# Side chains at the interface of a VspR minibinder

The target was the transcriptional regulator VspR from Aliivibrio.

Target sequence: MSNKVKLNEVVFKILIENKLDGFTVSDMRDSVLEVSDLFESKEAAGTFAYRQIFALEKKKLLAKSEKVDGKKLTYYQTELLLNSQVTMKSYEFKERAKRTSVIPKATAPTPSKEKPISELLKAVIKQKTQYEAELTMVLSETEEVKHVMSSFPDESTHLQALYLDLRNQSATLCGKVNALTKIIQLDEGKV

Starting binder: SLKRIERRLKRLIKYAIKYVKRKYPDYLSDEELEELKEEAFEAVEDLIDEFSPREVIFFLAVVFSDAFGFDEDQFDEIRDLMYFIYELLSQ

Predicted starting complex, target first:
């Protein structure tokens, strides 16, 4: 059986050339830093290491060791990987340092840069995401208060004011998200 | 403490599940969302004593992005959403 596997250049050096096996995510990160100087920080190398381990485990090319209390989880190369024809990928390294390794990369619809995102649009998207986080939390609070009111209907009079306040907060946050969405849509319509 | 950080990250995961269920309502079944949640919990448990909360949140964005097939813009958005939720939970 001829299974073909393409590995990032850094990962190829670590797993195939150096034959790393029985390793933690931290071990992989440290190996990444040892074989490459393209990572700005220990954090960047750790992120890359985790993305690679995660992708390879999903393809059954790496497997987790049995979890034992007091011992760190380790990964090992599977028989599938050991019996595979492994080749190296070079140029995807720069893009992998930017998190592209998580997204299907061969023919995936990469976020194309048909035009540069303006500083205004970047700021609007960030603010919208923050309001969406707040909205998510307020909606969850609203559900919980409504559940308590349903469970204890004799007590619901005092909770009614809280419930209405949370609904007003979510309506306000929805309005903010909608406004920022319209701004984003207006920019996208300038083709 | 690690216990407090672990609890906060697991709470973050629950909010992130609510967000993706609301924003992408037909992508994953309730069973698949539960599996995603458990996979994310395991990632926190496996990594919290080796990596900072910021790094673990990045890893959680990887897990969610794989489950939903997110592109780079969607990855950035879910990562940033998770950072904002963590900040709110840290108040």
């Amino acid at each position: 059986m001829s299974n073909k596997v393409k590995l990032n250049e850094v990962v190829f050096k670590i797993l195939i050339e150096n034959k790393l096996d029985g390793f933690t995510v931290s071990d992989m990160r440290d190996s990444v830093l040892e074989v490459s100087d393209l990572f700005e920080s220990k954090e960047a190398a750790g992120t890359f290491a985790y993305r690679q381990i995660f992708a390879l485990e999903k393809k059954k090319l790496l497997a987790k060791s049995e979890k034992v209390d007091g011992k760190k989880l380790t990964y090992y190369q599977t028989e599938l990987l050991l019996n595979s024809q492994v080749t190296m990928k070079s140029y995807e390294f720069k893009e992998r340092a930017k998190r592209t390794s998580v997204i299907p990369k061969a023919t995936a619809p990469t976020p194309s840069k048909e035009k540069p995102i303006s500083e205004l649009l970047k700021a609007v998207i960030k603010q919208k995401t923050q309001y969406e986080a707040e909205l998510t939390m307020v909606l969850s609070e609203t559900e919980e208060v409504k559940h308590v009111m349903s469970s204890f209907p004799d007590e619901s009079t005092h909770l009614q004011a809280l419930y209405l306040d949370l609904r007003n907060q979510s309506a306000t946050l929805c309005g903010k998200v909608n406004a920022l969405t319209k701004i984003i849509q207006l920019d996208e319509g300038k083709v | 403490s690690l216990k407090r950080i672990e609890r906060r990250l697991k709470r973050l995961i629950k909010y992130a599940i609510k967000y993706v269920k609301r924003k992408y309502p037909d992508y994953l079944s309730d069973e698949e969302l539960e599996e995603l949640k458990e996979e994310a919990f395991e990632a926190v448990e496996d990594l919290i004593d080796e990596f900072s909360p910021r790094e673990v949140i990045f890893f959680l964005a990887v897990v969610f992005s794989d489950a939903f097939g997110f592109d780079e813009d969607q990855f950035d958005e879910i990562r940033d959403l998770m950072y904002f939720i963590y900040e709110l939970l840290s108040q």

Every structure and every effect on binding here came from a computer model's predictions, with nothing measured.

## Helix 2 and the target's lysines

The starting binder served as our template, the best design so far. The first variant combined E45->M and E50->P in helix 2, and it was predicted to destabilize the complex. Binder E45 had formed a salt bridge with target K67, while E50 had paired with target K72 and hydrogen-bonded to target S26. The replacements only grazed those partners. Proline may also have strained the helix, but we could not divide the blame between the mutations.

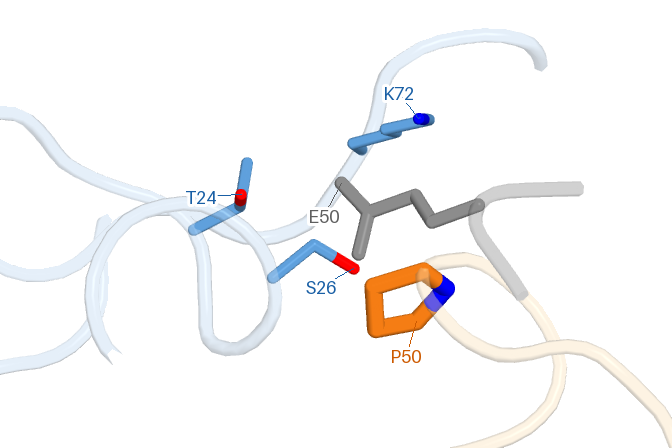
E50->P is shown with the old side chain in gray, the new one in orange, and target T24, S26 and K72 in blue. Dashes in these pictures mark polar contacts in a single prediction; the discussion ignores those that don't recur across predictions.

E50->M alone was also predicted to destabilize the complex. Methionine still lay against target K72, but the salt bridge and the hydrogen bond to target S26 were gone. Since methionine suits a helix well, this suggested that glutamate's polar tip mattered.

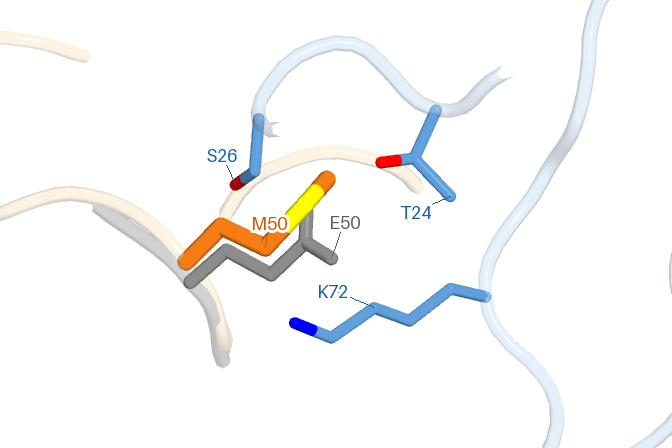
E50->M appears beside target T24, S26 and K72.

## Helix 1 and the surface around target S140

Next came K18->Q in helix 1 with E72->L in helix 4, which left predicted stability about the same. The binder shifted, and glutamine only brushed target S140, where lysine had rested. Binder position 72 had no lasting partner before or after. We kept the template.

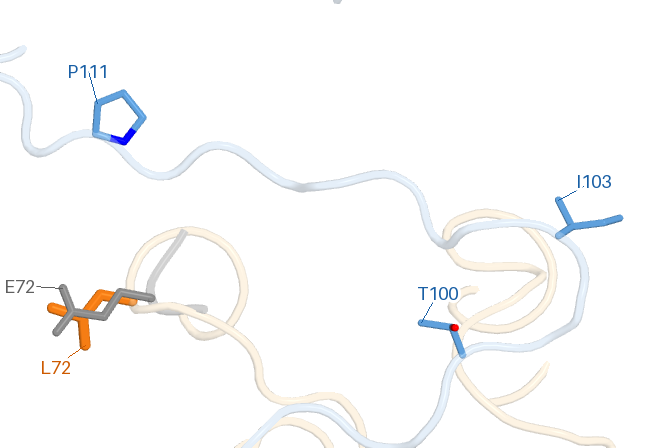
E72->L is drawn with target T100, I103 and P111.

Y15->R, also in helix 1, was predicted to destabilize the complex severely. The tyrosine had covered target T136, M137 and S140, whereas arginine retained only M137, and the binder moved. A flexible, charged chain was probably a poor substitute for a broad ring on this helical surface.

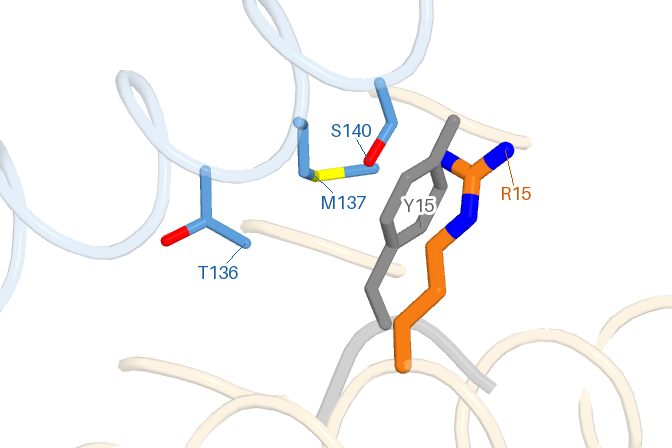
Y15->R is seen with target T136, M137 and S140.

## Around the turn between helices 2 and 3

Back in helix 2, E50->R was predicted to destabilize the complex strongly. Glutamate's bonds to target S26 and K72 disappeared, and the arginine hardly reached target K72 and L73 as the binder shifted. Putting a positive charge near a lysine plausibly explained why this cost more than neutral methionine had.

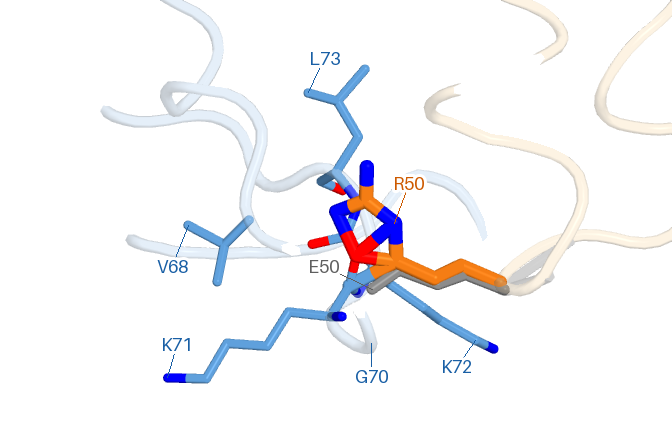
E50->R is shown near target K71, K72 and L73, with the old binder laid onto the new pose.

For E55->H in helix 3 together with D71->I in a loop, the prediction was a destabilized complex. Histidine leaned on target E43 much as glutamate had, and binder position 71 stayed out of steady contact. The binder moved, and its V62 lost target Y50 and F54, though the contacts at the mutated sites did not explain why.

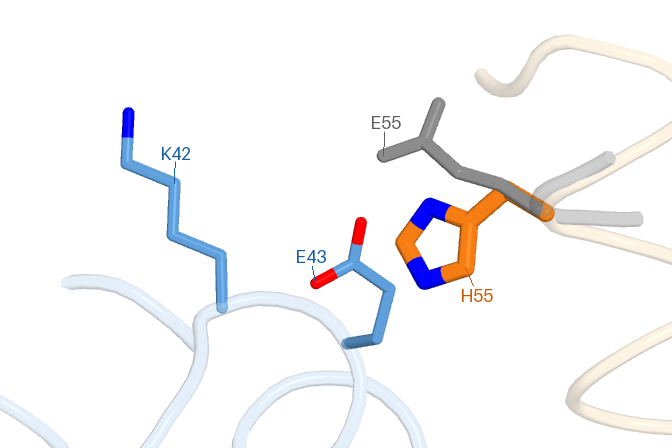
E55->H appears with target K42 and E43.

Pairing F51->Q in the turn with R54->Y in helix 3 made little difference to predicted stability. The binder gave up its phenylalanine's contact with target V25 and its arginine's salt bridge to target E43. It settled into a different position, where new contacts, such as binder A43 against target Y50, may have compensated. The starting design remained the template.

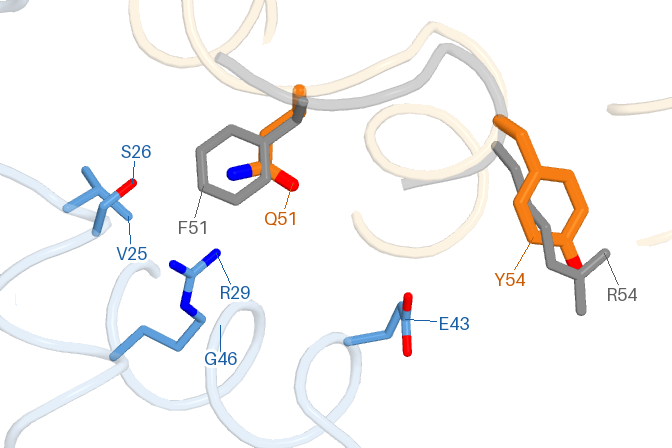
F51->Q and R54->Y are drawn with target V25, S26, R29 and E43.

E55->S, in helix 3, was predicted to stabilize the complex. The binder's glutamate had pressed against target E43, another acid, while the short serine scarcely met it. Elsewhere, binder E72 gained a salt bridge to target R51. Relief of crowding and repulsion was a likely reason, since the bulkier histidine tried earlier had stayed against E43. This variant became the template.

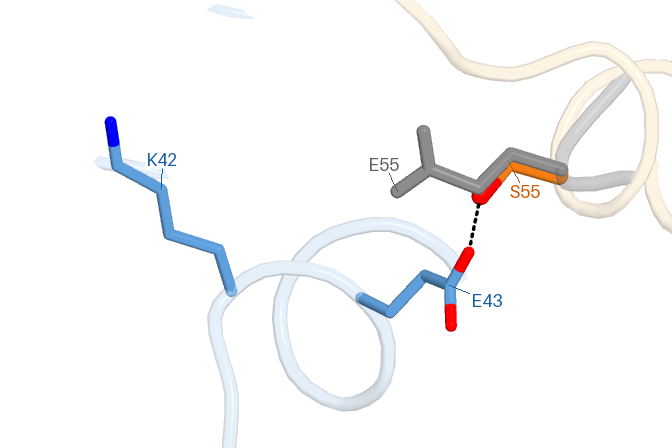
E55->S is shown beside target K42 and E43.

## The nonpolar faces of helices 1, 3 and 4

Together, Y15->W in helix 1 and F59->L in helix 3 were predicted to destabilize the complex greatly. Tryptophan left the tyrosine's patch on target T136, M137 and S140 and hydrogen-bonded to target E144, with neighboring binder residues also changing partners. Leucine kept target T47 and Y50 but lost G46. Helix 1 seemed to have slid along the target, although neither mutation was tested alone.

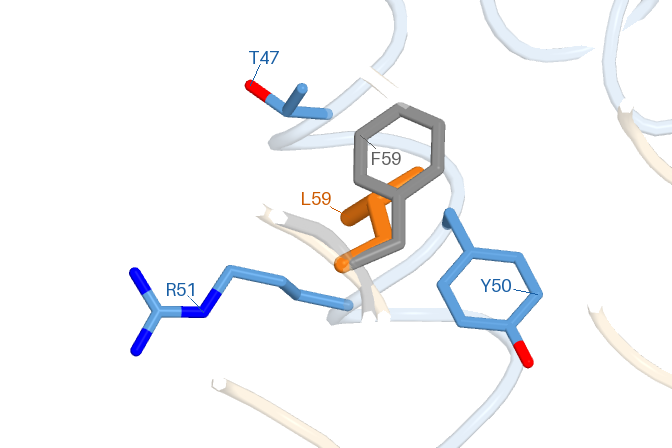
F59->L appears with target T47, Y50 and R51, with the old binder overlaid on the new pose.

In helix 4, L81->V with F84->V was predicted to stabilize the complex. The leucine had touched target T129, E132 and A133, and its replacement kept just A133. At binder position 84, valine retained target Q130 and traded T129 for A133. Compact side chains perhaps fitted better around that small alanine. Both mutations entered the template.

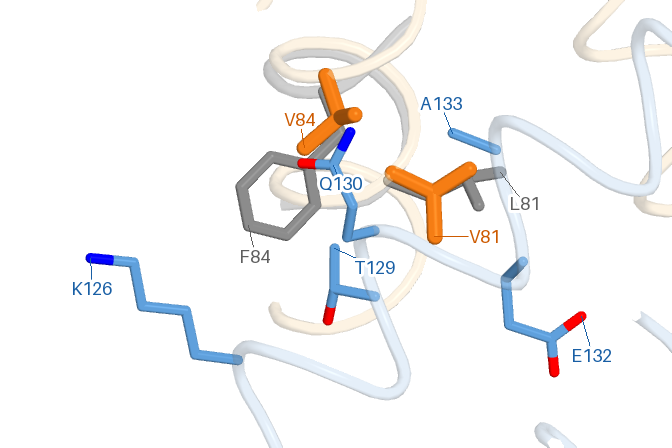
L81->V and F84->V are seen with target T129, Q130, E132 and A133.

## The middle of helices 2 and 3

E42->K, in helix 2, was predicted to leave stability essentially unchanged. In this template the glutamate had no steady partner, and lysine only skimmed target K64. Binder D46 switched its salt bridge from target K67 to K64, which may have cushioned the charge reversal. The mutation was not retained.

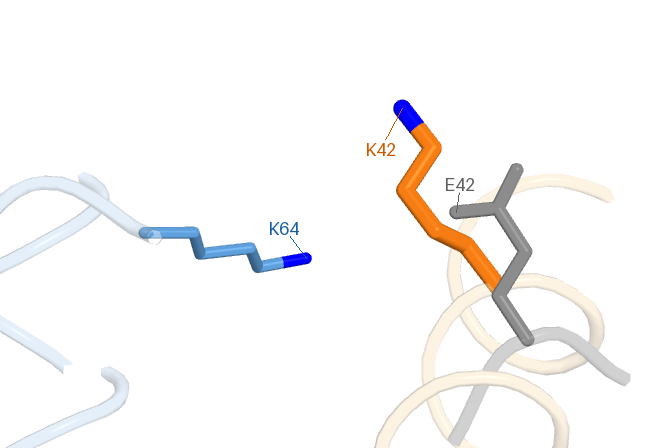
E42->K is drawn next to target K64.

The combination of L47->S in helix 2 and F58->N in helix 3 was predicted to stabilize the complex. Serine surrendered most of leucine's contact with target V25 and Y50. Asparagine replaced a ring that had lain on target T47 and R51, and it hydrogen-bonded to target E43 and T47. An amide plausibly suited that polar patch, but the gain belonged to the pair, and both were carried forward.

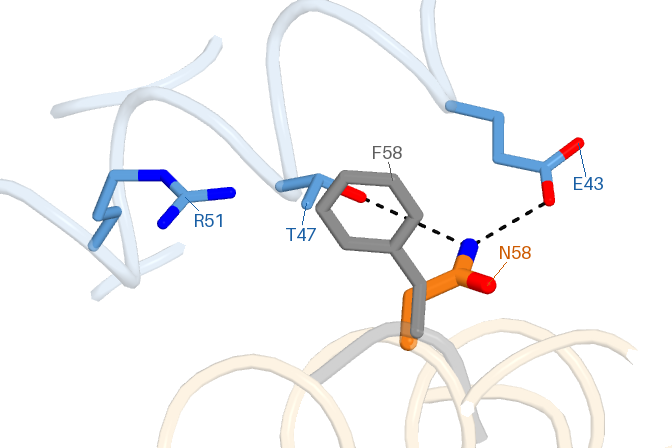
F58->N appears among target E43, T47 and R51.

## The acidic start of helix 4

With E72->K, predicted stability hardly moved. The glutamate had been only fleetingly near target R51, E95 and R96, and lysine was similarly loose beside target R99. This position seemed peripheral, and the template stood.

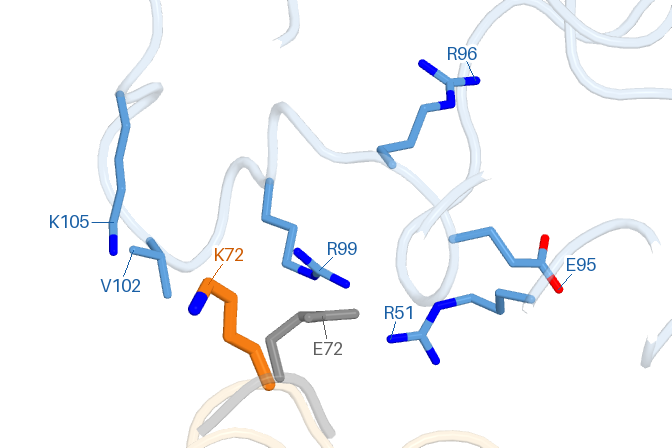
E72->K is shown with target R51, E95, R96 and R99.

E72->M plus E77->W was predicted to destabilize the complex. Methionine gained a contact with target R51, and tryptophan removed a negative charge near target E132, though its ring found little to rest on. Those changes looked harmless, so the cost may have arisen nearby, where binder K23 and V81 lost their packing against target E132 and A133, respectively.

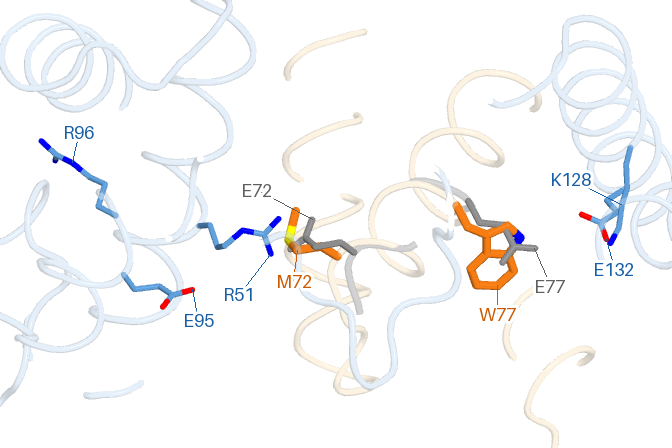
E72->M and E77->W are drawn with target R51, R96, K128 and E132.

## The interface edges and the target's aromatic patch

A variant carrying K18->A in helix 1 and F51->H in the turn was predicted to destabilize the complex sharply. Alanine lost the lysine's salt bridge to target E143 and most of its contact with S140. Histidine kept target V25 but lost S26, and the binder shifted. Glutamine had been tolerated at each position in earlier pairs, so the damage may have depended on these particular replacements, their combination or the newer template.

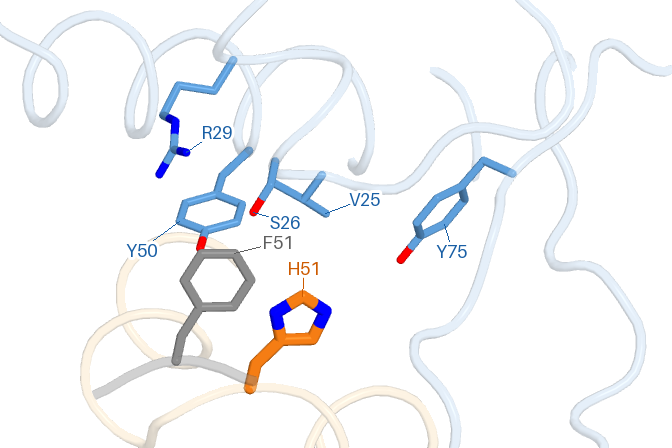
F51->H is seen with target V25, S26, R29 and Y50.

F59->Y, in helix 3, was predicted to destabilize the complex by a wide margin. Either ring lay against target Y50, but with tyrosine, binder V62 lost that same partner and binder D66 lost its salt bridge to target K58. The added hydroxyl may have been hard to accommodate in a snug, nonpolar site.

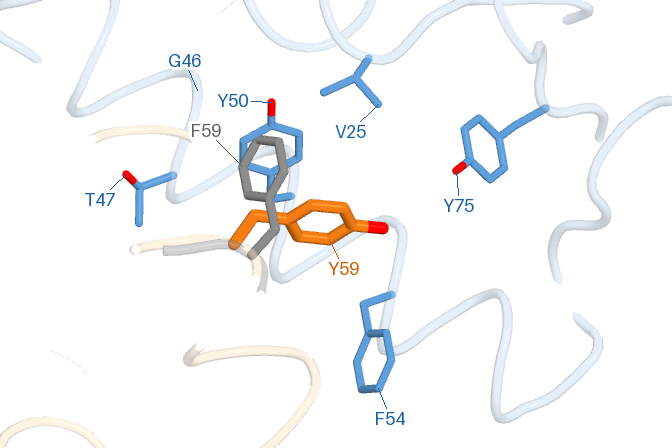
F59->Y appears with target V25, T47, Y50 and F54.

In the same helix, L60->I with V63->I was predicted to be roughly neutral. Binder position 60 had no steady target contact either way, and position 63 kept target Y50 and F54, although binder V62 slipped off F54. The similar nonpolar side chains apparently did much the same job, and neither was adopted.

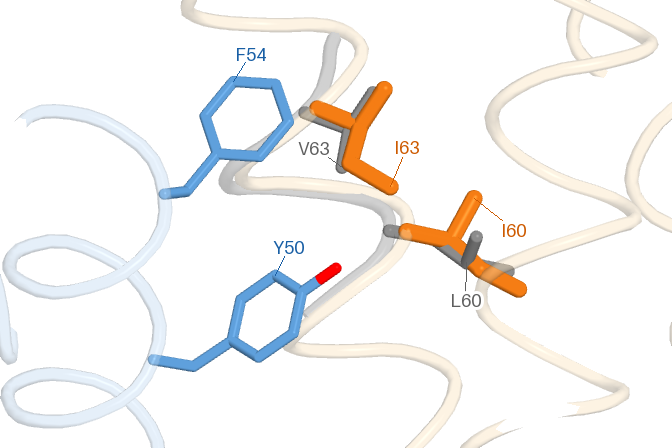
L60->I and V63->I are shown with target Y50 and F54.

## The whole interface

The best design carried L47->S, E55->S, F58->N, L81->V and F84->V, which together were predicted to stabilize the complex greatly relative to the start.

Its sequence: SLKRIERRLKRLIKYAIKYVKRKYPDYLSDEELEELKEEAFEAVEDSIDEFSPRSVINFLAVVFSDAFGFDEDQFDEIRDVMYVIYELLSQ

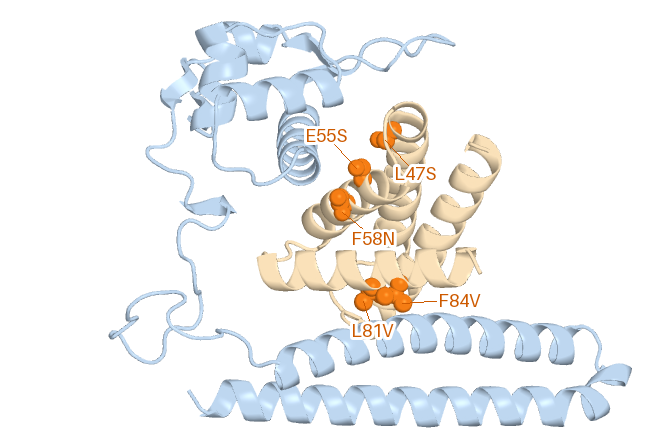
The whole final complex shows the target in pale blue, the binder in pale orange, and side chains that differ from the start as orange spheres.

So what did VspR want from a binder? Along the target helix bearing A133 and M137, the predictions favored tyrosine at binder position 15 and the compact pair V81 and V84, beside nonpolar I85, L88 and L89. At target Y50 and F54, they favored a nonpolar face built from binder F59, V62 and V63. Near target E43 and T47, they preferred smaller, neutral polar residues: binder S55, and N58 as tested alongside S47.

Acidic binder residues faced the target's lysines, with the clearest case for E50. Its hydrogen bonding to target S26 persisted in the best design even after its salt bridge to K72 had gone. The predictions argued against replacing that glutamate, especially with a positive charge, against arginine at binder position 15, and against adding even a hydroxyl to binder F59.